A binder that settles on exposed nonpolar side chains must cover them closely while still accommodating the polar groups around them. That was the problem posed by the SCP2 sterol-binding domain-containing protein of an Alphaproteobacteria bacterium, whose site combined leucine, methionine and tyrosine on helices with polar residues and glycines in adjoining loops. All structures and binding effects described here were computed, and none was measured.

The target sequence, possibly a single domain of the protein: MYSVGMSLEDLQQKIMTKLSLAPPLGAKIKFDCGEDGLILLDGTGPAPVFSTGAAAEAEADTTMHCTAETLRGIAAGTTDPTLAYMTGSLRIEGSLGYALKLAGILGD

The starting minibinder, 68 residues long: SLREALDRVEAAILRVARREFLELIDYTRENGLSDEERSRAAEAFADAVQETLRGVEEVFRRLAEAQQ

Co-folded model of the target and the binder:
Amino acid sequence: MYSVGMSLEDLQQKIMTKLSLAPPLGAKIKFDCGEDGLILLDGTGPAPVFSTGAAAEAEADTTMHCTAETLRGIAAGTTDPTLAYMTGSLRIEGSLGYALKLAGILGD
Amino acid sequence: SLREALDRVEAAILRVARREFLELIDYTRENGLSDEERSRAAEAFADAVQETLRGVEEVFRRLAEAQQ
């Protein structure tokens, strides 16, 4: 079954749009969604860059572990990332500061 | 019902916890704590919230069993 309205590409585009309107993130953040895949957000340049597959295995300043459903909810603004973290639906390795910066940008 | 009461208690806990967590994060920023110190504090806070929710859920489970 294909996803209508919030495909992986739509999710990435929504995140890119919000990041492009904010000051550069200044970090690489990895999204580990288990069997749903691994996505690397390189926010160190003037524009964010997403990588998947082998390229997403690169080192990151922060790794966010959650389901794809949780990530989609965070990006769409329907899941509060602070609550997800406090309840264990979102686990963070590495820099919490960059994860919080990203969450603040996405919460708009 | 017991389900509605549990939902209300957990919502109240999470509402307070969310507010206090953000205050804790602001404190760590304003006082120059390291990323490691901030992460440790945040993890401890989240662990405490999860333990509290589990404890409340246990109380309500026992109450539901007593009504059977």
């Amino acid at each position: 079954m294909y996803s209508v309205g919030m495909s992986l590409e739509d999710l990435q585009q929504k995140i890119m749009t919000k990041l492009s309107l904010a000051p550069p993130l200044g970090a690489k953040i990895k999204f580990d969604c288990g069997e749903d895949g691994l996505i690397l957000l390189d926010g160190t340049g003037p524009a964010p860059v997403f990588s998947t597959g082998a390229a997403a295995e690169a080192e990151a300043d922060t790794t966010m572990h959650c389901t794809a459903e949780t990530l989609r909810g965070i990006a769409a603004g329907t899941t509060d990332p602070t609550l997800a973290y406090m309840t264990g639906s979102l686990r963070i390795e590495g820099s919490l500061g960059y994860a919080l910066k990203l969450a603040g940008i996405l919460g708009d | 019902s017991l389900r509605e009461a549990l939902d209300r208690v957990e919502a109240a806990i999470l509402r307070v916890a969310r507010r206090e967590f953000l205050e804790l994060i602001d404190y760590t920023r304003e006082n120059g704590l390291s990323d490691e110190e901030r992460s440790r504090a945040a993890e401890a806070f989240a662990d405490a919230v999860q333990e509290t929710l589990r404890g409340v859920e246990e109380v309500f489970r026992r109450l539901a069993e007593a009504q059977q």

The binder met the site with two helices, which together surrounded the target's Met86. Each variant carried one mutation and was compared with the parent, the best design up to that point. Below, residues numbered 80 and above belong to the target, and all lower numbers to the binder.

## Ser39 to Thr

Ser39, on the binder's second helix, grazed the target's Gly94 and Leu96. Changing it to Thr left predicted binding about the same, and the parent stayed. Threonine made the same faint contacts, so its extra methyl group apparently found little to cover. Nearby, Asp35 gained hydrogen bonds to Ser95 and the backbone of Gly97, without evident benefit.

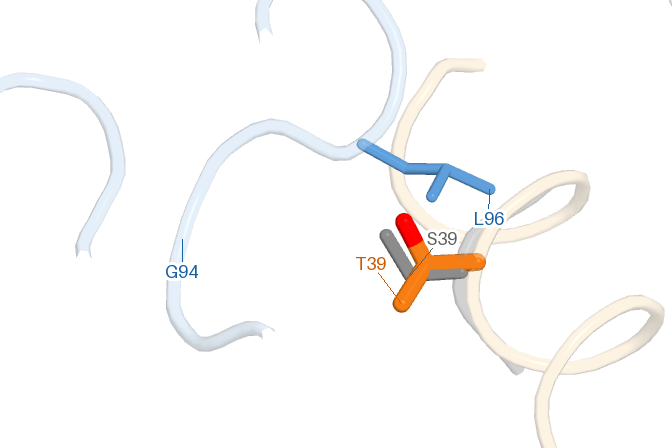
Ser39 to Thr beside Gly94 and Leu96, with the old side chain gray, the new one orange and target residues blue, as in all the close-ups. These views use one predicted model apiece and draw its polar contacts as dashes; the description keeps to bonds found in a majority of the models.

## Arg18 to Leu

Arg18, on the first helix, lay against Asp80, Thr82, Leu83 and Met86 and formed a salt bridge with Asp80. With Leu in its place, the variant scored far below the parent and was dropped. The model could not place it reliably on the target. Leucine can supply nonpolar surface, but it lacks the reach and positive charge that probably suited arginine to this aspartate.

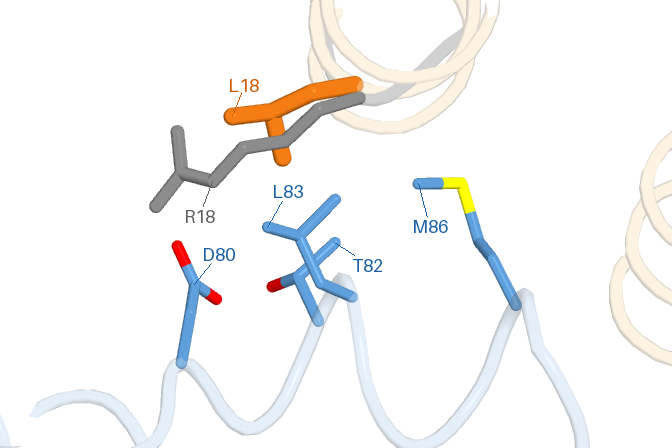
Arg18 to Leu, with the variant laid onto the parent's pose near Asp80, Thr82, Leu83 and Met86.

## Arg38 to Thr

On the second helix, Arg38 only brushed the target's Leu96. The mutation to Thr had essentially no predicted effect, so the parent was retained. Threonine brushed the same leucine, suggesting that neither length nor charge counted for much at this position.

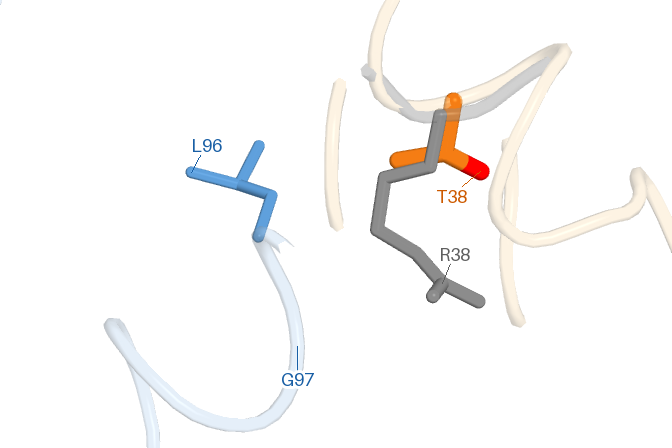
Arg38 to Thr, shown with the target's Leu96 and Gly97.

## Gln50 to Asp

Gln50, farther along the second helix, hydrogen-bonded to the backbone of Met86 and rested on Thr87. Predicted binding was far weaker with Asp, which was not kept. No dependable binding geometry emerged. A glutamine amide can donate a hydrogen bond to a backbone carbonyl, whereas the shorter, negative aspartate normally cannot and may have been repelled instead.

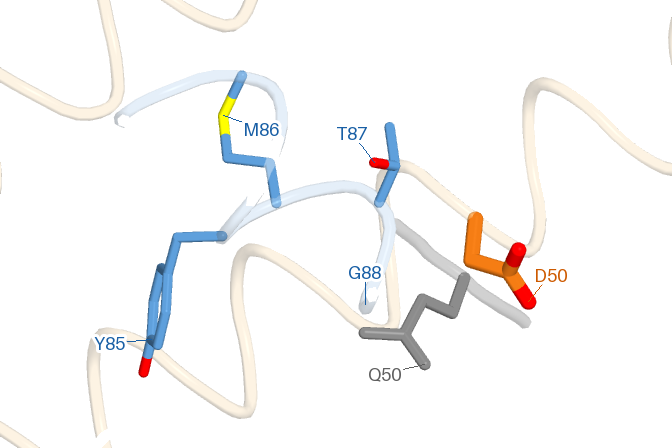
Gln50 to Asp beside the target's Tyr85, Met86, Thr87 and Gly88.

## Asp7 to Arg

Asp7, early in the first helix, had no persistent contact with the target. The variant with Arg there scored above the parent and replaced it. Arg7 made no lasting contact either, and Ile25 lost its packing against Leu100, so the contacts did not explain the gain. Arginine favors helices more than aspartate does, and the charge reversal might have acted at a distance, but both ideas are conjecture.

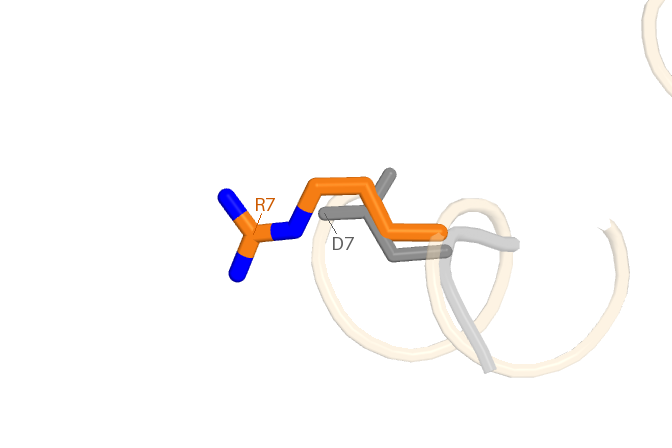
Asp7 to Arg, with no target residue near enough to be drawn.

## Ser39 to Leu

In the Arg7 parent, Ser39 lay just within reach of Tyr85, Gly94 and Leu96. Mutating it to Leu made predicted binding stronger, and this variant became the parent. Leu39 packed against Ile92, Glu93 and Leu96. Its longer, nonpolar side chain probably covered surface that serine and threonine were too short to bury.

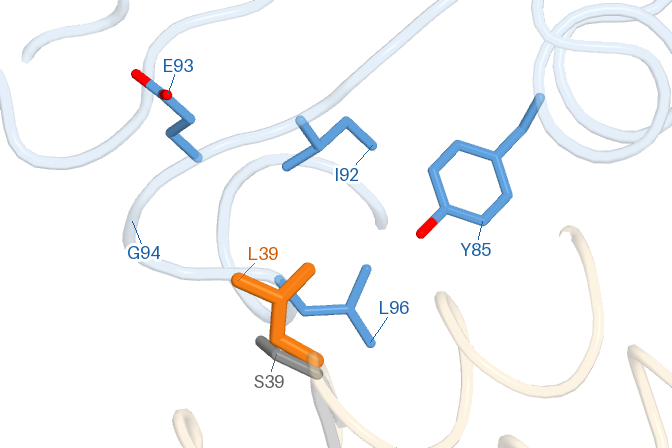
Ser39 to Leu among the target's Tyr85, Ile92, Glu93, Gly94 and Leu96.

## Leu39 to Ile

Leu39, now resting on Ile92, Glu93 and Leu96, was changed to its isomer Ile. The predicted effect was strongly negative, and leucine stayed. Of those partners, Ile39 kept only Leu96, while Asp35 lost its hydrogen bond to Ser95. Isoleucine branches next to the backbone and leucine one carbon farther out, so the same bulk probably sat in the wrong place. Branching alone was an unlikely cause, since the smaller threonine had been tolerated.

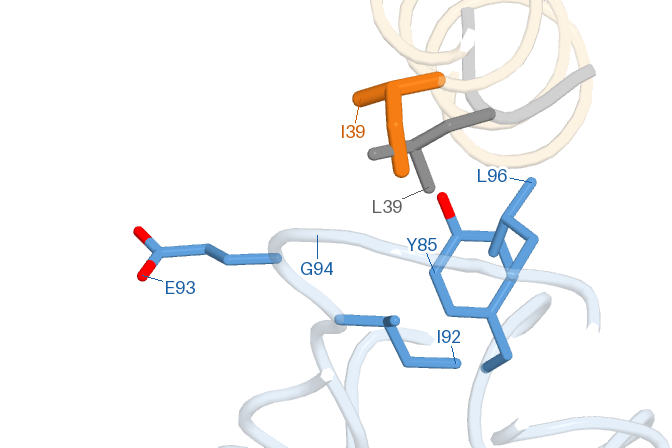
Leu39 to Ile, shown with Tyr85, Ile92, Glu93, Gly94 and Leu96 of the target.

## Ala42 to Tyr

Ala42, on the second helix, sat against the target's Tyr85. Replacing it with Tyr was expected to hurt binding badly, and the parent was unchanged. The new ring touched both Tyr85 and Leu96, but Leu14 left Thr87, Leu39 left Ile92, and the hydrogen bond from Asp35 to Ser95 disappeared. Losses so widely spread suggested that the ring had shifted the binder, where alanine allowed a close approach.

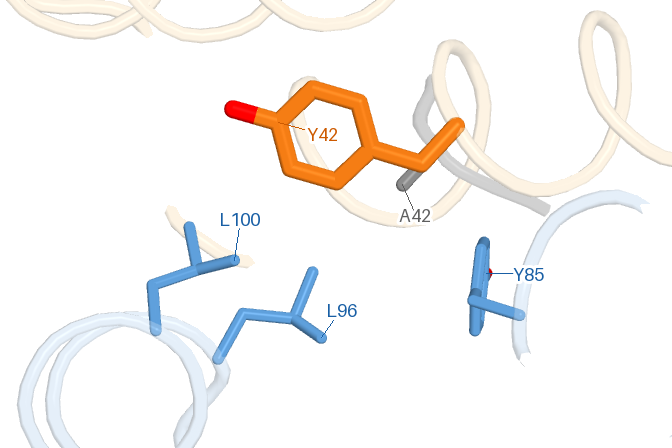
Ala42 to Tyr next to the target's Tyr85, Leu96 and Leu100.

## Leu14 to Tyr

Leu14, on the first helix, was in contact with Thr87 in this parent. The Tyr variant scored far below it and was set aside. Tyr14 touched Leu83 as well as Thr87, and Gln50 gained packing against Met86, so the contacts offered no explanation. A rigid ring with a polar tip may simply have fitted this spot less well than leucine.

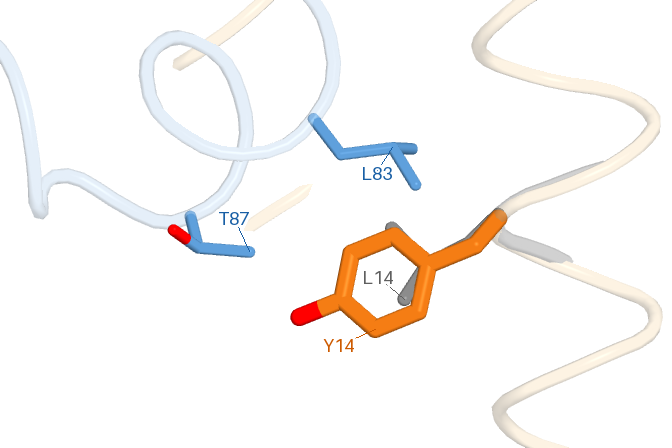
Leu14 to Tyr beside the target's Leu83 and Thr87.

## Glu43 to Pro

Glu43, within the second helix, used its backbone to hydrogen-bond with the target's Tyr85. Substituting Pro made predicted binding much weaker, and the mutation was discarded. The variant's position on the target was left uncertain. Proline has no backbone amide hydrogen and tends to kink a helix, so it probably distorted the stretch that faced Tyr85.

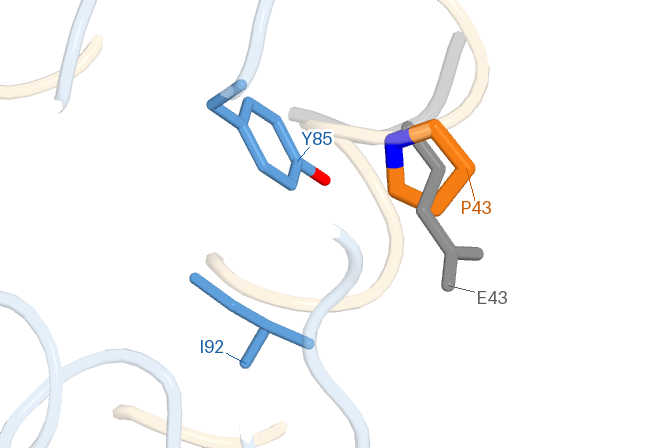
Glu43 to Pro, with the variant superimposed on the parent's pose near Tyr85 and Ile92.

## Ala46 to Gln

Ala46, on the second helix, nestled against Tyr85 and Met86. For the mutation to Gln, the predicted effect was negative, so alanine remained. Gln46 touched Tyr85 and hydrogen-bonded to the backbones of Tyr85 and Leu90, and Val49 reached Met86. However, Met86 lost contact with position 46, Ala17 and Arg18, and the Glu43 backbone bond to Tyr85 was gone. The new hydrogen bonds apparently did not repay the disturbed packing.

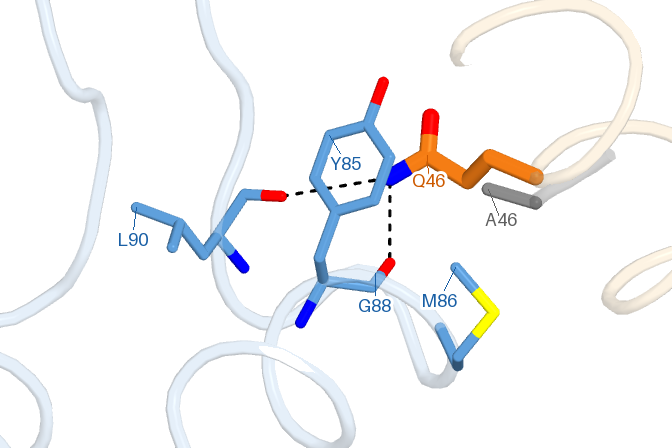
Ala46 to Gln, shown with the target's Tyr85, Met86, Gly88 and Leu90.

## Asp35 to Asn

Asp35, near the start of the second helix, touched and hydrogen-bonded to Ser95 in a target loop. The change to Asn was expected to help, and it was carried forward in a new parent alongside Arg7 and Leu39. Asn35 still touched Ser95 but now hydrogen-bonded to the backbones of Gly94 and Leu96. Arg38 settled onto Leu96, while Leu39 lost Glu93. The neutral amide both donates and accepts hydrogen bonds, which probably matched the exposed backbone better than a carboxylate did.

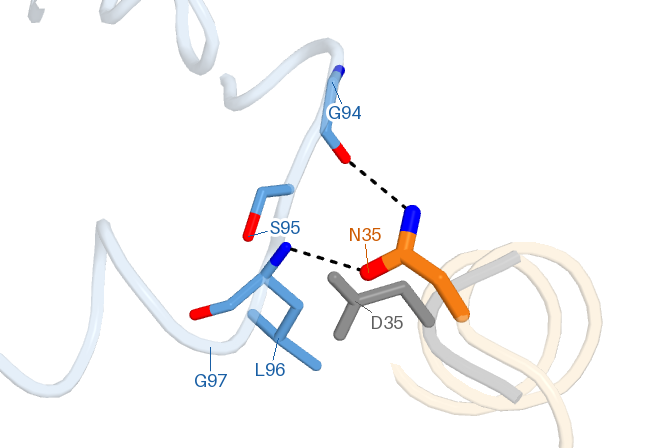
Asp35 to Asn beside the target's Gly94, Ser95, Leu96 and Gly97.

## Arg38 to Pro

Arg38, which now leaned on Leu96, was mutated to Pro. This variant scored far below the parent and went no further. Pro38 had no steady target contact, Asn35 lost both its Gly94 hydrogen bond and its packing on Ser95, and Arg18 left Met86. Because threonine had been tolerated here in an earlier parent, distortion of the helix was a likelier cause than removal of the arginine.

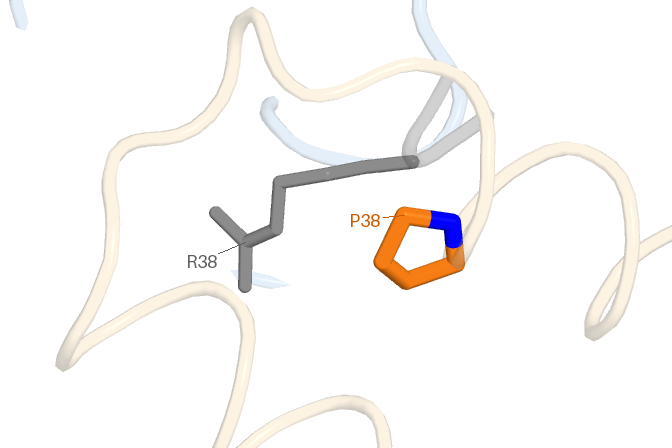
Arg38 to Pro, with the old binder laid onto the new pose and no target residue close enough to draw.

## Ala46 to Lys

Ala46, still against Tyr85 and Met86, was next changed to Lys. Predicted binding was weaker, and the parent stood. Lys46 retained both partners, Ile25 regained Leu100, and Glu43 added a hydrogen bond to Tyr85. Yet Leu14 parted from Leu83, Arg18 from Met86, and Arg38 from Leu96. As with glutamine, making room for a longer polar side chain seemed to loosen packing elsewhere.

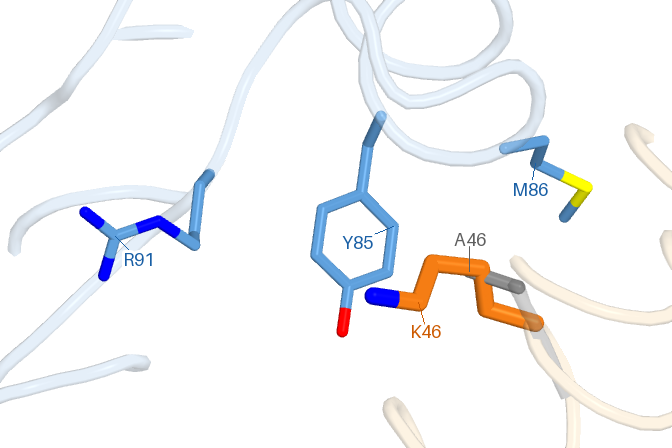
Ala46 to Lys near the target's Tyr85, Met86 and Arg91.

## Ala46 to Asn

The same alanine, with its contacts to Tyr85 and Met86, was also mutated to Asn. Here the predicted effect was large and negative, and alanine was again kept. Asn46 touched only Met86, Ala17 lost Met86, Arg38 lost Leu96, and the Glu43 backbone bond to Tyr85 vanished. Asparagine is smaller than glutamine or lysine, so size alone could not account for the result. It may have held its polar group inside a snug nonpolar contact, and it is also a poorer helix former.

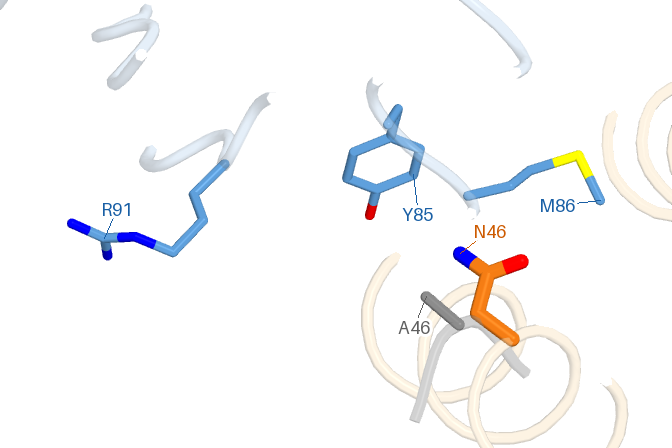
Ala46 to Asn, drawn with Tyr85, Met86 and Arg91 of the target.

## Leu39 to Tyr

In the Asn35 parent, Leu39 rested on Leu96. With Tyr at this position, predicted binding was far weaker, and leucine was retained. Tyr39 hydrogen-bonded to the backbone of Ile92, and Ile25 reached Leu100. But positions 38 and 39 no longer packed on Leu96, and Asn35 lost its Ser95 contact and its bond to the Leu96 backbone. The long ring probably pushed this end of the helix away from the loop.

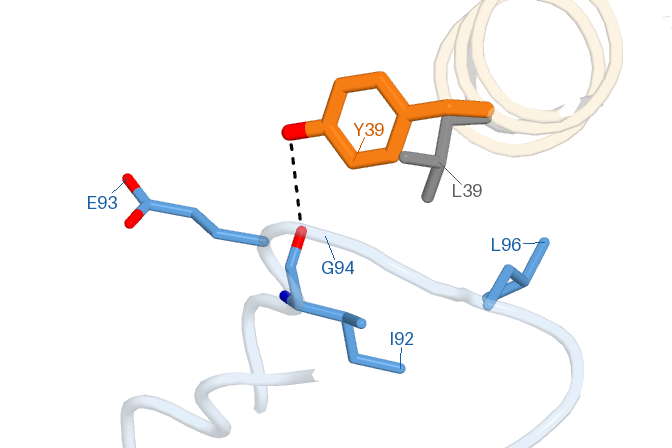
Leu39 to Tyr among the target's Ile92, Glu93, Gly94 and Leu96.

## Phe21 to Met

Phe21, on the first helix, covered Thr82, Tyr85 and Met86. The Met variant scored below the parent and was not adopted. Met21 touched the same residues and Ile25 gained Leu100, but the binder's Phe45 lost Met86. A flexible chain probably filled this space less firmly than a flat aromatic ring.

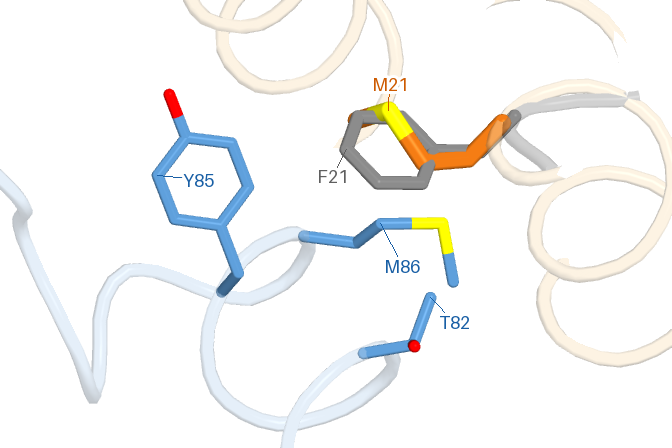
Phe21 to Met against the target's Thr82, Tyr85 and Met86.

## The resulting design and what the target favors

The best design combined Asp7 to Arg, Ser39 to Leu and Asp35 to Asn. Its predicted binding was far stronger than that of the starting design, and its interface was modelled with confidence.

Its sequence: SLREALRRVEAAILRVARREFLELIDYTRENGLSNEERLRAAEAFADAVQETLRGVEEVFRRLAEAQQ

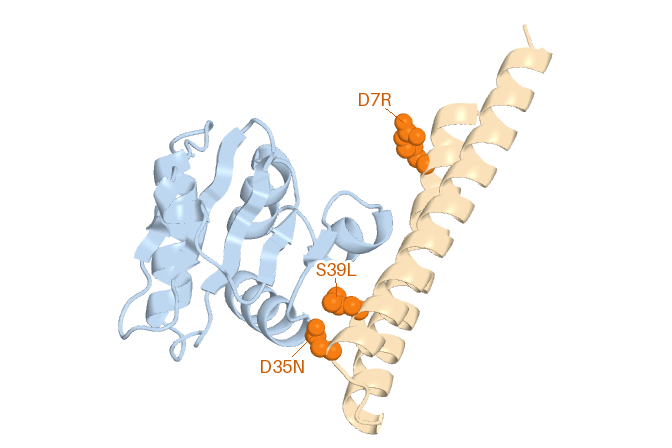
The whole final complex, with the target pale blue, the binder pale orange and the side chains that differ from the start as orange spheres.

The predictions favored close nonpolar packing around the target's Tyr85 and Met86, with aromatic Phe21 and small Ala42 and Ala46. Ala17, Phe45 and Val49 also lined Met86, though they were never varied. Leucine was preferred on both flanks, at position 14 against Leu83 and Thr87 and at position 39 against Leu96.

Around this core, the predictions favored polar groups matched to specific partners: a long, positive Arg18 for Asp80, the Gln50 amide for the Met86 backbone, and the Asn35 amide for the backbones of Gly94 and Leu96. Arg7 was favored for reasons that remained unclear.

The computed results argued against proline at 38 or 43, tyrosine at 14, 39 or 42, isoleucine at 39, methionine at 21, and larger polar residues at 46. They also argued against losing the arginine at 18 to leucine or the glutamine at 50 to aspartate. An added contact or hydrogen bond was a poor guide to predicted binding when the surrounding fit had to give way for it.